# Reading a minibinder interface on a DUF2325 domain, mutation by mutation

The starting design was an 83-residue minibinder whose four helices lay against a DUF2325 domain-containing protein from Bacillota.

Target sequence: MTVLLVGADQLGNIPKELKQYGCKEIIHWSGRKAKTRKKSIPANVEIVLVFYDFVSHGLMDVIKEQAKRRQLPIVFSRRGTCELRKALLHFRDKMQMSSDSQVKATI

Starting binder: NIGYYVDKLGKELKKRKMKKDLIHAAKRGLVRLLMMTIGDEEKNKKMAEIAVRFLAKSKTEKELKKAMKEFAKELKKRGFFNN

In silico complex, binder last:
Amino acid sequence: MTVLLVGADQLGNIPKELKQYGCKEIIHWSGRKAKTRKKSIPANVEIVLVFYDFVSHGLMDVIKEQAKRRQLPIVFSRRGTCELRKALLHFRDKMQMSSDSQVKATI
Amino acid sequence: NIGYYVDKLGKELKKRKMKKDLIHAAKRGLVRLLMMTIGDEEKNKKMAEIAVRFLAKSKTEKELKKAMKEFAKELKKRGFFNN
Repeated sequence: MTVLLVGADQLGNIPKELKQYGCKEIIHWSGRKAKTRKKSIPANVEIVLVFYDFVSHGLMDVIKEQAKRRQLPIVFSRRGTCELRKALLHFRDKMQMSSDSQVKATI
Repeated sequence: NIGYYVDKLGKELKKRKMKKDLIHAAKRGLVRLLMMTIGDEEKNKKMAEIAVRFLAKSKTEKELKKAMKEFAKELKKRGFFNN
């Protein structure tokens, strides 16, 4: 599984945590470089994680639109393994509360 | 271990000669569904086992979208999405 991480200069233990979820490939994009807004999310990315405290509003909007267009799962978290775990569980809980909308899983 | 099941699905669909773009889309769809059961390894394992039966015969994007909807309905019917 390939994950795109957007934002944060230092990842700490995030790569180790992601490998425990079965992520074999981690692509990391800066949240502050203007050129990043011109990048396309690689076709082999299966999930996008955004560290929202380290991402410009302009890049945030571009990443959201690309993920929406390709129906990529996108999760917003603060940086840190505890914060990432909380964000993933919160995403799960929100999705289960609106499970009827999730039956529209798309390409 | 979400990534293990996503990669296993990708390998199985490739063996069945599914188009590369459709395999990517199927893997994204499975990630979305596995996110709803994160932390429940038994549900994740069962979901991945069922996924091949629903998705493997898709030859077009329209067929895959329909198969993904039927797959999600079956999972809901089996109670996969209640806390």

Helix 2 formed the middle of the interface, setting binder Val31, Met35 and Met36 against a largely hydrophobic patch that included target Ile47, Pro73, Phe91 and Met95. Helix 1 met target Met1, Tyr21 and Lys24, while helix 4 lay along the target's C-terminal end. All structures and outcomes here were computed, so every verdict on binding is a prediction from a model, with no measurement behind it.

Each mutant was made from the best design so far, which we will call the reference.

## p.Asn1Phe

We begin at the binder's N-terminus, where Asn1, which only grazed target Gln20, Tyr21 and Gly22, became phenylalanine. The mutant ranked far worse than the starting design and could not be placed confidently on the target. Perhaps an aromatic ring was too bulky for this corner.

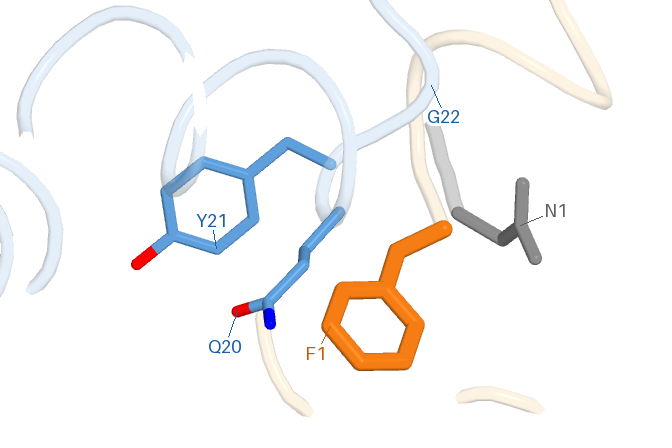
Binder p.Asn1Phe beside target Gln20, Tyr21 and Gly22, with the old side chain gray, the new one orange and target residues blue. Throughout, dashed lines are the polar contacts of just the one model drawn; the description keeps to bonds found in a majority of the models.

## p.Lys76Ala

On helix 4, alanine replaced Lys76, which had formed a salt bridge with target Asp100. The mutation was predicted to be tolerated, and with no gain, the reference stayed. Ala76 made no lasting contact, and packing against target Gln102 and Ile107 was reduced elsewhere. The bridge apparently contributed little, as is common for charge pairs that compete with water.

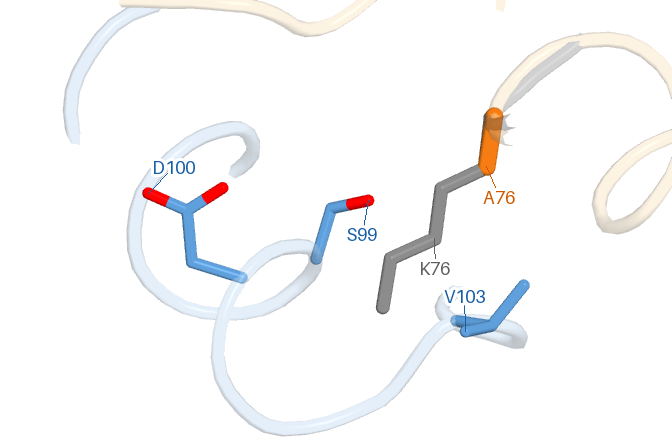
Binder p.Lys76Ala with target Ser99, Asp100 and Val103.

## p.Asp7Val

Asp7 on helix 1 paired with target Lys24 and hydrogen-bonded to the backbone of target Met1. Changing it to valine was predicted to be severely damaging, and no reliable pose emerged. Valine's side chain can make neither interaction, so the carboxylate probably helped anchor this helix.

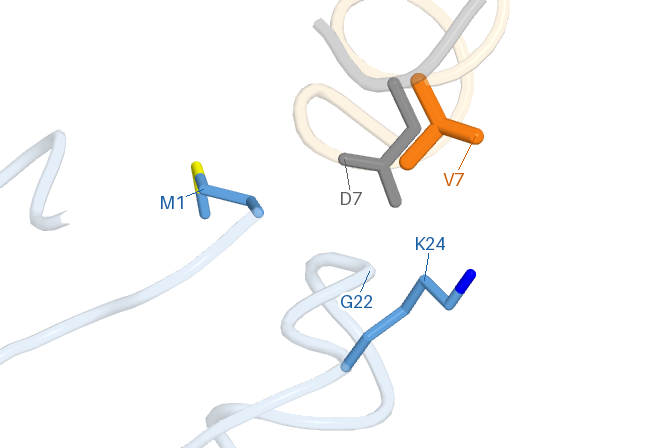
Binder p.Asp7Val with target Met1, Gly22 and Lys24.

## p.Arg32Ile/p.Glu61Tyr/p.Asn83Glu

Arg32 on helix 2 hydrogen-bonded to the backbone of target Gln71 and rested on target Pro73. Glu61 on helix 4 had no regular partner, and the terminal Asn83 brushed target Gln96. Mutated together, they gave a design that ranked far worse, with its placement uncertain. Losing the well-connected arginine is the likeliest cause, though it was never tested alone.

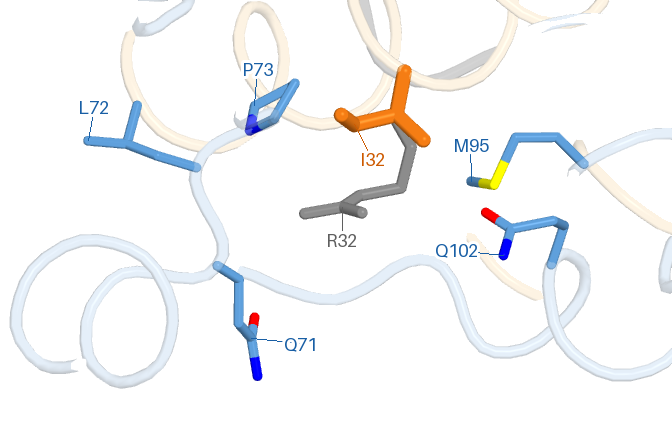
Binder p.Arg32Ile, overlaid on the reference pose, near target Gln71, Pro73 and Met95.

## p.His24Leu

Leucine replaced His24, which leaned on target Asn44 from helix 2. This mutant ranked about level with the reference and was not kept. Leu24 only skimmed target Ala43 and Asn44, and binder Ile38 lost its backbone hydrogen bond to target Arg92. The histidine's packing therefore seemed dispensable.

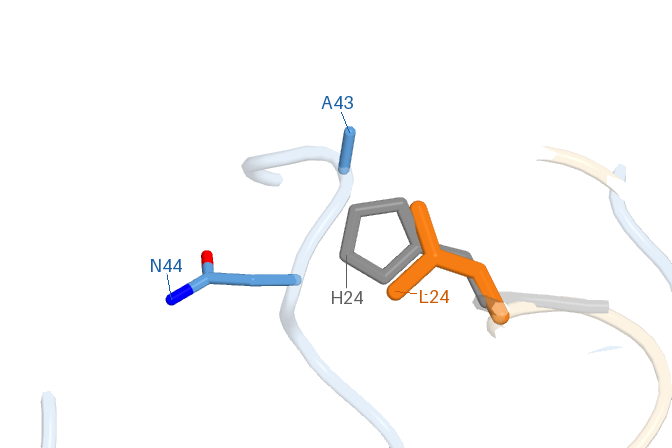
Binder p.His24Leu beside target Ala43 and Asn44.

## p.Gly3Ser/p.His24Phe/p.Lys76Arg

Gly3 on helix 1 shared a backbone-to-backbone hydrogen bond with target Tyr21. It changed along with His24, which touched target Asn44, and Lys76, the partner of target Asp100. The combination underperformed in silico and had no dependable pose. Since positions 24 and 76 had each accepted another substitution, suspicion falls on the serine, although the other two are not cleared.

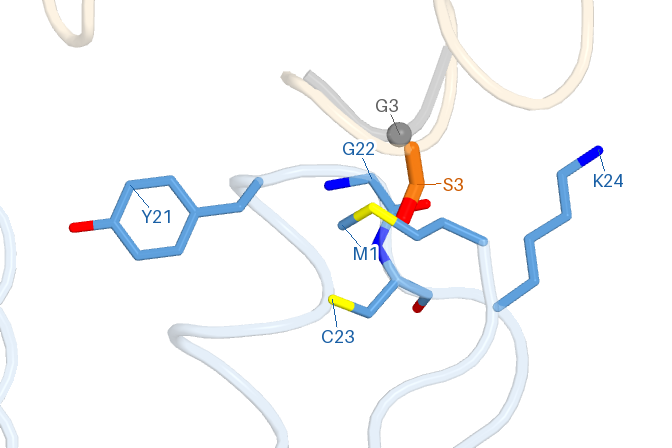
Binder p.Gly3Ser, overlaid on the reference pose, near target Met1, Tyr21 and Gly22.

## p.Gly3Asn/p.Asp7Asn/p.Lys65Glu

Asparagines replaced both Gly3, bonded to target Tyr21, and Asp7, bonded to target Met1 and Lys24. On helix 4, Lys65, which lay against target Ile107, reversed its charge. The mutant ranked far worse and could not be positioned with confidence. Crowding at position 3 and the lost charge at position 7 are both plausible causes, but the three effects cannot be separated.

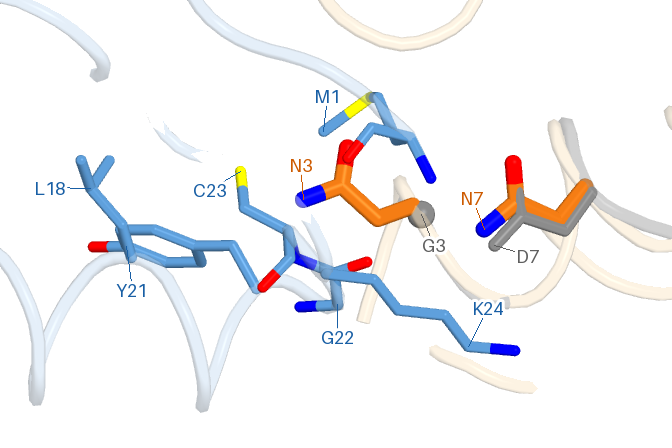
Binder p.Gly3Asn/p.Asp7Asn, overlaid on the reference pose, with target Met1, Tyr21 and Lys24.

## p.Gly3Tyr

Here Gly3, the backbone partner of target Tyr21, changed by itself to tyrosine. The mutation was predicted to be severely damaging, leaving no convincing pose. Glycine lets two backbones approach closely, and a side chain here probably obstructed that approach. This would also fit the serine and asparagine mutants.

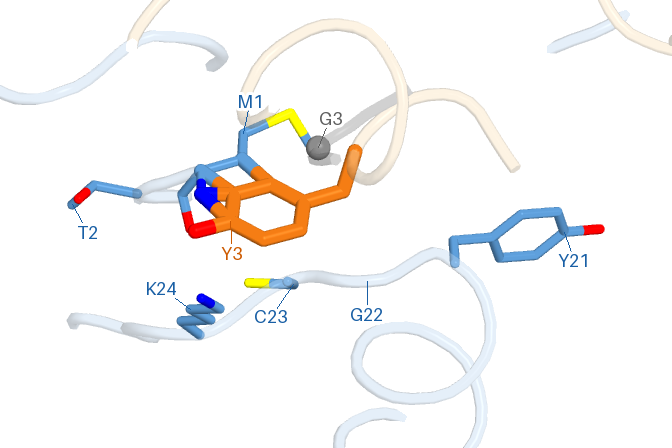
Binder p.Gly3Tyr among target Met1, Tyr21, Gly22 and Cys23.

## p.Asn1Ser

Back at the N-terminus, serine replaced Asn1 and its glancing contacts with target Gln20, Tyr21 and Gly22. This mutant ranked better and became the reference. Ser1 settled against target Tyr21, although binder Ile2 lost its packing on target Met1 and binder Ile38 its hydrogen bond to target Arg92. Taken with the phenylalanine result, this suggests that a small residue fitted the corner best.

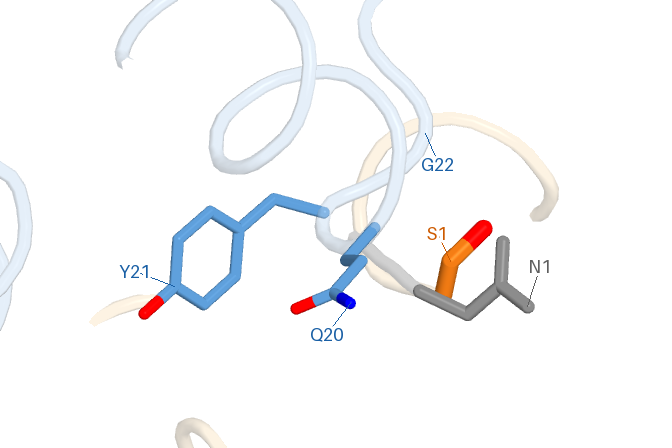
Binder p.Asn1Ser beside target Gln20, Tyr21 and Gly22.

## p.Gly39Pro/p.Asp40Asn/p.Glu61Arg

Gly39 and Asp40 sat in the loop after helix 2 and Glu61 on helix 4, and none consistently touched the target. The triple mutant ranked far worse. Pro39 reached target Arg92, but binder Ile38 lost its packing there, while binder Met36 and Leu64 lost theirs on target Gln96 and Ile107, respectively. A rigid proline in place of flexible glycine may have distorted the loop.

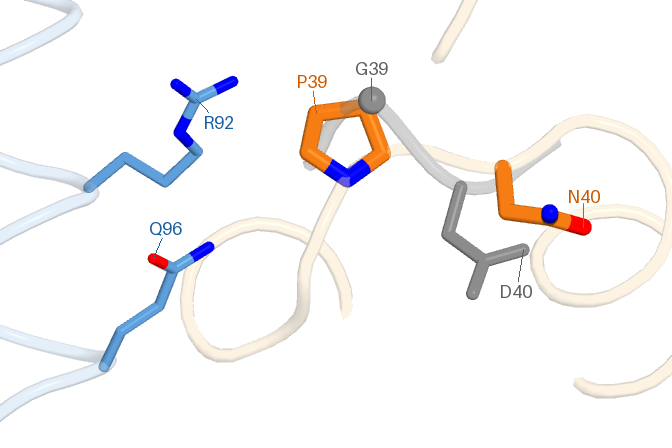
Binder p.Gly39Pro/p.Asp40Asn near target Arg92 and Gln96, with the earlier binder overlaid on the mutant's pose.

## p.Lys19Pro/p.Asn44Met/p.Glu61Arg

These mutations also involved binder residues without steady target contacts: Lys19 in the loop before helix 2, Asn44 on helix 3 and Glu61 on helix 4. The mutant outperformed the reference in silico, and all three were carried forward.

None of the new side chains engaged the target. Elsewhere, binder Val31 gained packing on target Met1, and binder Ile38 traded packing on target Arg92 for a backbone hydrogen bond. An effect on the binder's own fold is possible, but no single mutation can take the credit.

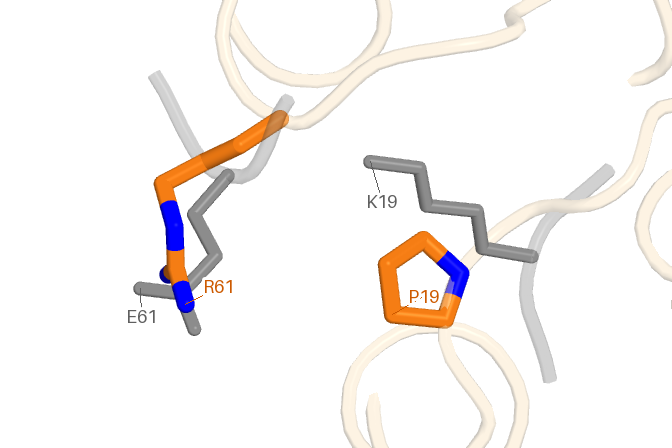
Binder p.Lys19Pro/p.Glu61Arg, with the earlier binder overlaid on the mutant's pose and no target residue near enough to draw.

## p.Val6Trp/p.Arg28His/p.Met35Thr

Val6 on helix 1 just reached target Glu46. On helix 2, Arg28 hydrogen-bonded to the backbone of target Arg70 and lay on target Leu72, while Met35 covered target Ile47 and Phe91. Changing all three was predicted to be severely damaging, and the pose became uncertain. Histidine lacks arginine's reach, threonine offers less hydrophobic surface and tryptophan adds bulk, so any could have contributed.

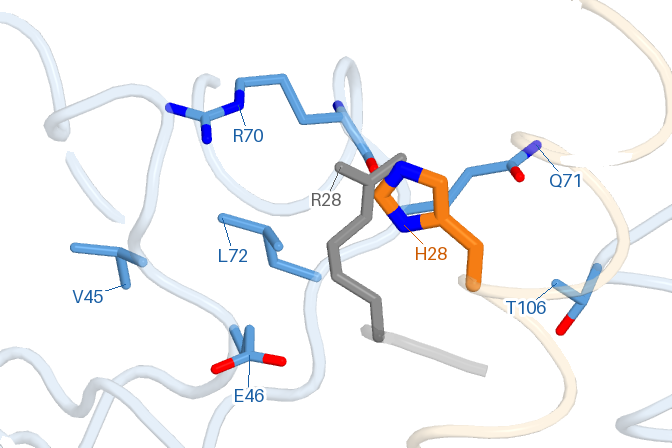
Binder p.Arg28His with target Glu46, Arg70 and Leu72.

## p.Ser1Leu/p.Gly3Ile/p.Lys76Tyr

Branched hydrophobic residues replaced Ser1 and Gly3, both partners of target Tyr21. Tyrosine replaced Lys76, which had no stable contact in this reference. The mutant ranked far worse and lacked a trustworthy pose. That again fits limited room around target Tyr21, without isolating the cause.

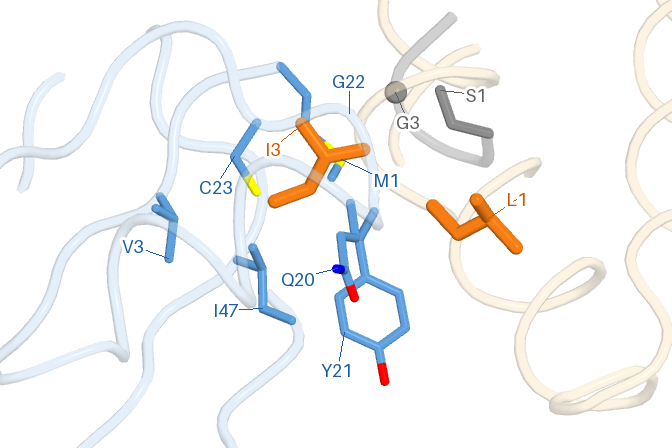
Binder p.Ser1Leu/p.Gly3Ile, overlaid on the reference pose, near target Met1, Gln20 and Tyr21.

## p.Arg28Lys/p.Met36Arg/p.Lys76Ile

Arg28 engaged target Arg70 and Leu72, Met36 nestled against target Met95, Gln96 and Ser99, and Lys76 was unpartnered. With all three replaced, the design underperformed by a wide margin in silico and could not be docked reliably. Lysine may not have reproduced arginine's hydrogen bonding, and a charge at position 36 may have suited the surface by target Met95 poorly.

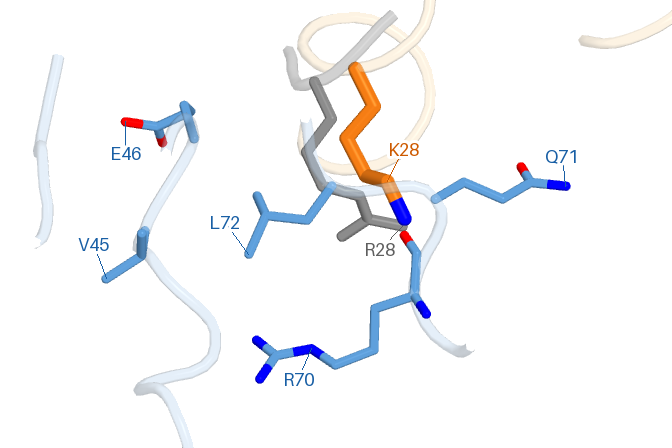
Binder p.Arg28Lys, overlaid on the reference pose, with target Glu46, Arg70 and Leu72.

## p.Asp40Asn

Loop residue Asp40, with no regular target partner, now became asparagine on its own. The mutation was predicted to be tolerated, left the contacts unchanged and was not adopted. Since p.Glu61Arg had meanwhile appeared in an improved mutant, p.Gly39Pro became the main suspect in their earlier combination.

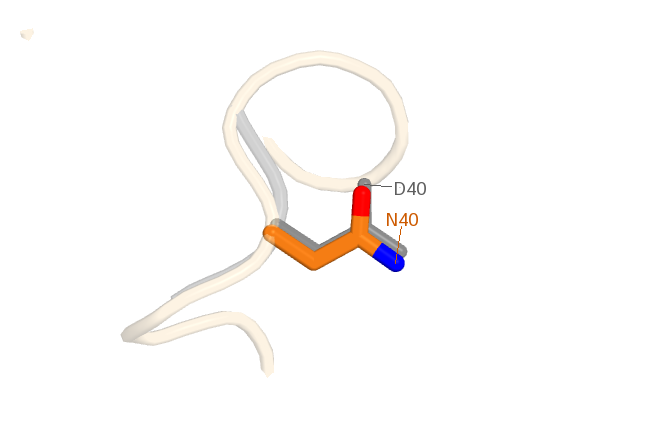
Binder p.Asp40Asn, with no target residue near enough to draw.

## p.Ile2Gln

Glutamine replaced Ile2, whose backbone hydrogen-bonded to that of target Tyr21 at the start of helix 1. The mutant ranked worse. Gln2 barely reached that tyrosine and binder Ser1 lost its packing on it, despite new contacts elsewhere with target Glu46, Arg92 and Val103. Isoleucine's side chain probably helped hold the backbone where the bond could form.

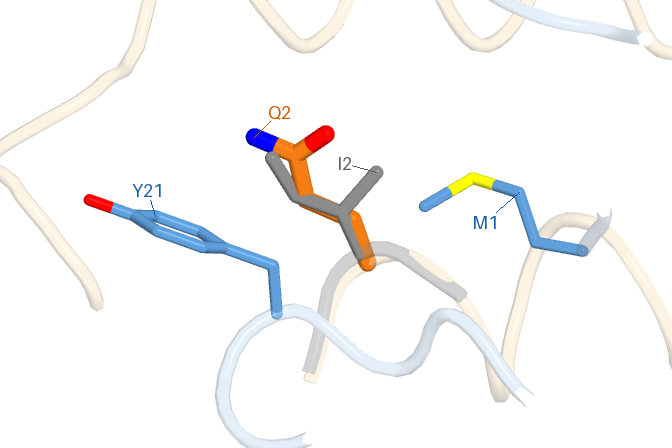
Binder p.Ile2Gln beside target Met1 and Tyr21.

## p.Ser1Gln/p.Lys27Arg/p.Lys57Ser

Ser1 rested on target Tyr21, Lys27 on helix 2 formed a salt bridge with target Glu46, and loop residue Lys57 had no steady partner. Together their mutations were predicted to be strongly damaging. Arg27 preserved the bridge, but Gln1 only brushed the target, and packing on target Ala43 and Gln96 was lost elsewhere. The longer residue at position 1 is a reasonable but unproven explanation.

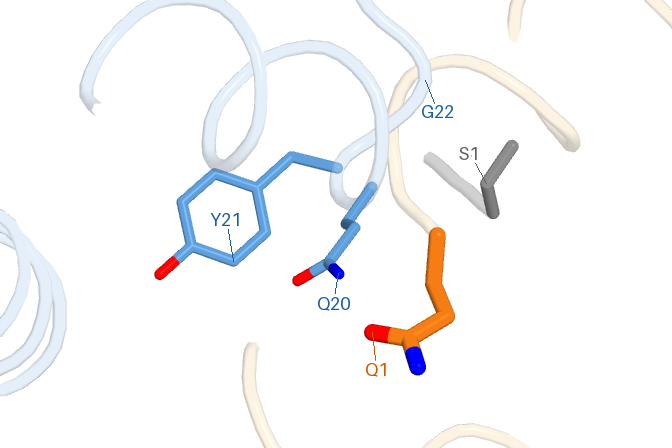
Binder p.Ser1Gln with target Gln20, Tyr21 and Gly22.

## p.Lys76Leu

Lys76 on helix 4, still without a stable contact, became leucine. This mutant underperformed the reference in silico. Leu76 grazed target Asp100, while distant contacts shifted and binder Ile2 lost its hydrogen bond to target Tyr21. Alanine had been tolerated in an earlier reference, so lost charge alone is an unlikely reason, and the local contacts do not explain the result.

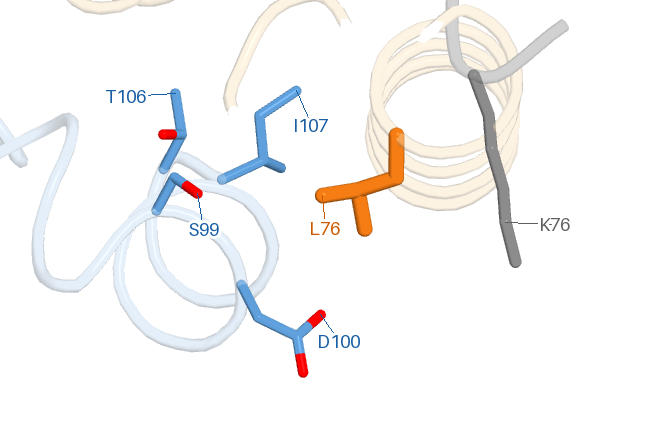
Binder p.Lys76Leu with target Ser99, Asp100, Thr106 and Ile107.

## p.Met68Phe

Met68, also on helix 4 and without a consistent target contact, became phenylalanine. The mutation was predicted to be advantageous and was kept. Phe68 packed against target Ile107, and binder Val31, Arg32 and Leu33 gained contacts with target Ile47, Phe91 and Val103, respectively. Some packing on target Met1 and Ser99 was lost. The broad, rigid ring probably covered the hydrophobic isoleucine better than methionine could.

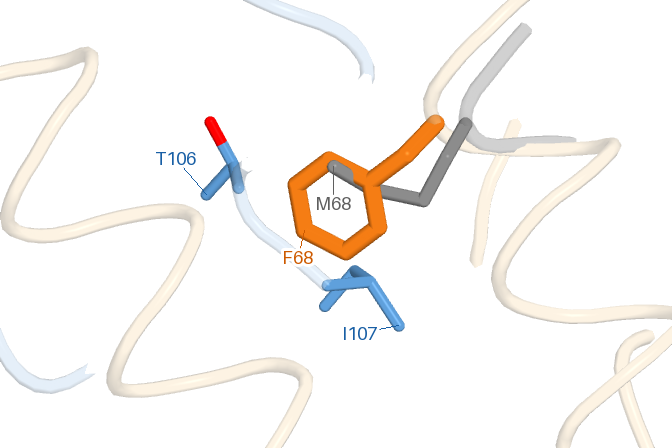
Binder p.Met68Phe near target Thr106 and Ile107, with the earlier binder overlaid on the mutant's pose.

## p.Asn1Ser/p.Lys19Pro/p.Asn44Met/p.Glu61Arg/p.Met68Phe

The best design overall carried these five mutations. It ranked far better than the start, and its interface was predicted with confidence.

Final binder: SIGYYVDKLGKELKKRKMPKDLIHAAKRGLVRLLMMTIGDEEKMKKMAEIAVRFLAKSKTRKELKKAFKEFAKELKKRGFFNN

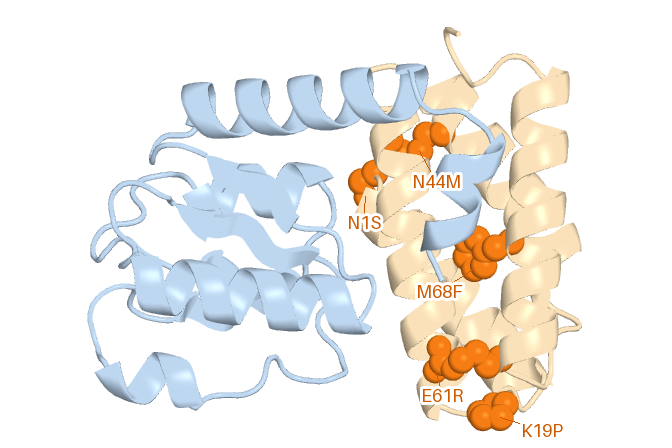
The whole final complex, with the target pale blue, the binder pale orange and side chains that differ from the start as orange spheres.

So what does this target want from a binder? The clearest evidence came from the edge around target Tyr21. There the predictions favored a small serine at binder position 1, isoleucine at 2 and glycine at 3, with aspartate at 7 to engage target Met1 and Lys24. On helix 4, they favored an aromatic ring at binder position 68 against target Ile107.

In the middle, the favored designs kept binder Arg28 and Arg32 reaching the target's backbone, Lys27 paired with target Glu46, and hydrophobic residues at 31, 35 and 36 over the patch around target Ile47, Phe91 and Met95. That advice is less certain, because none of these positions was changed alone.

Binder positions 24, 40 and 76 each tolerated a substitution, although leucine at 76 ranked worse. The predictions argued against bulk at positions 1 and 3, glutamine at 2, losing the carboxylate at 7 and, more tentatively, proline at 39.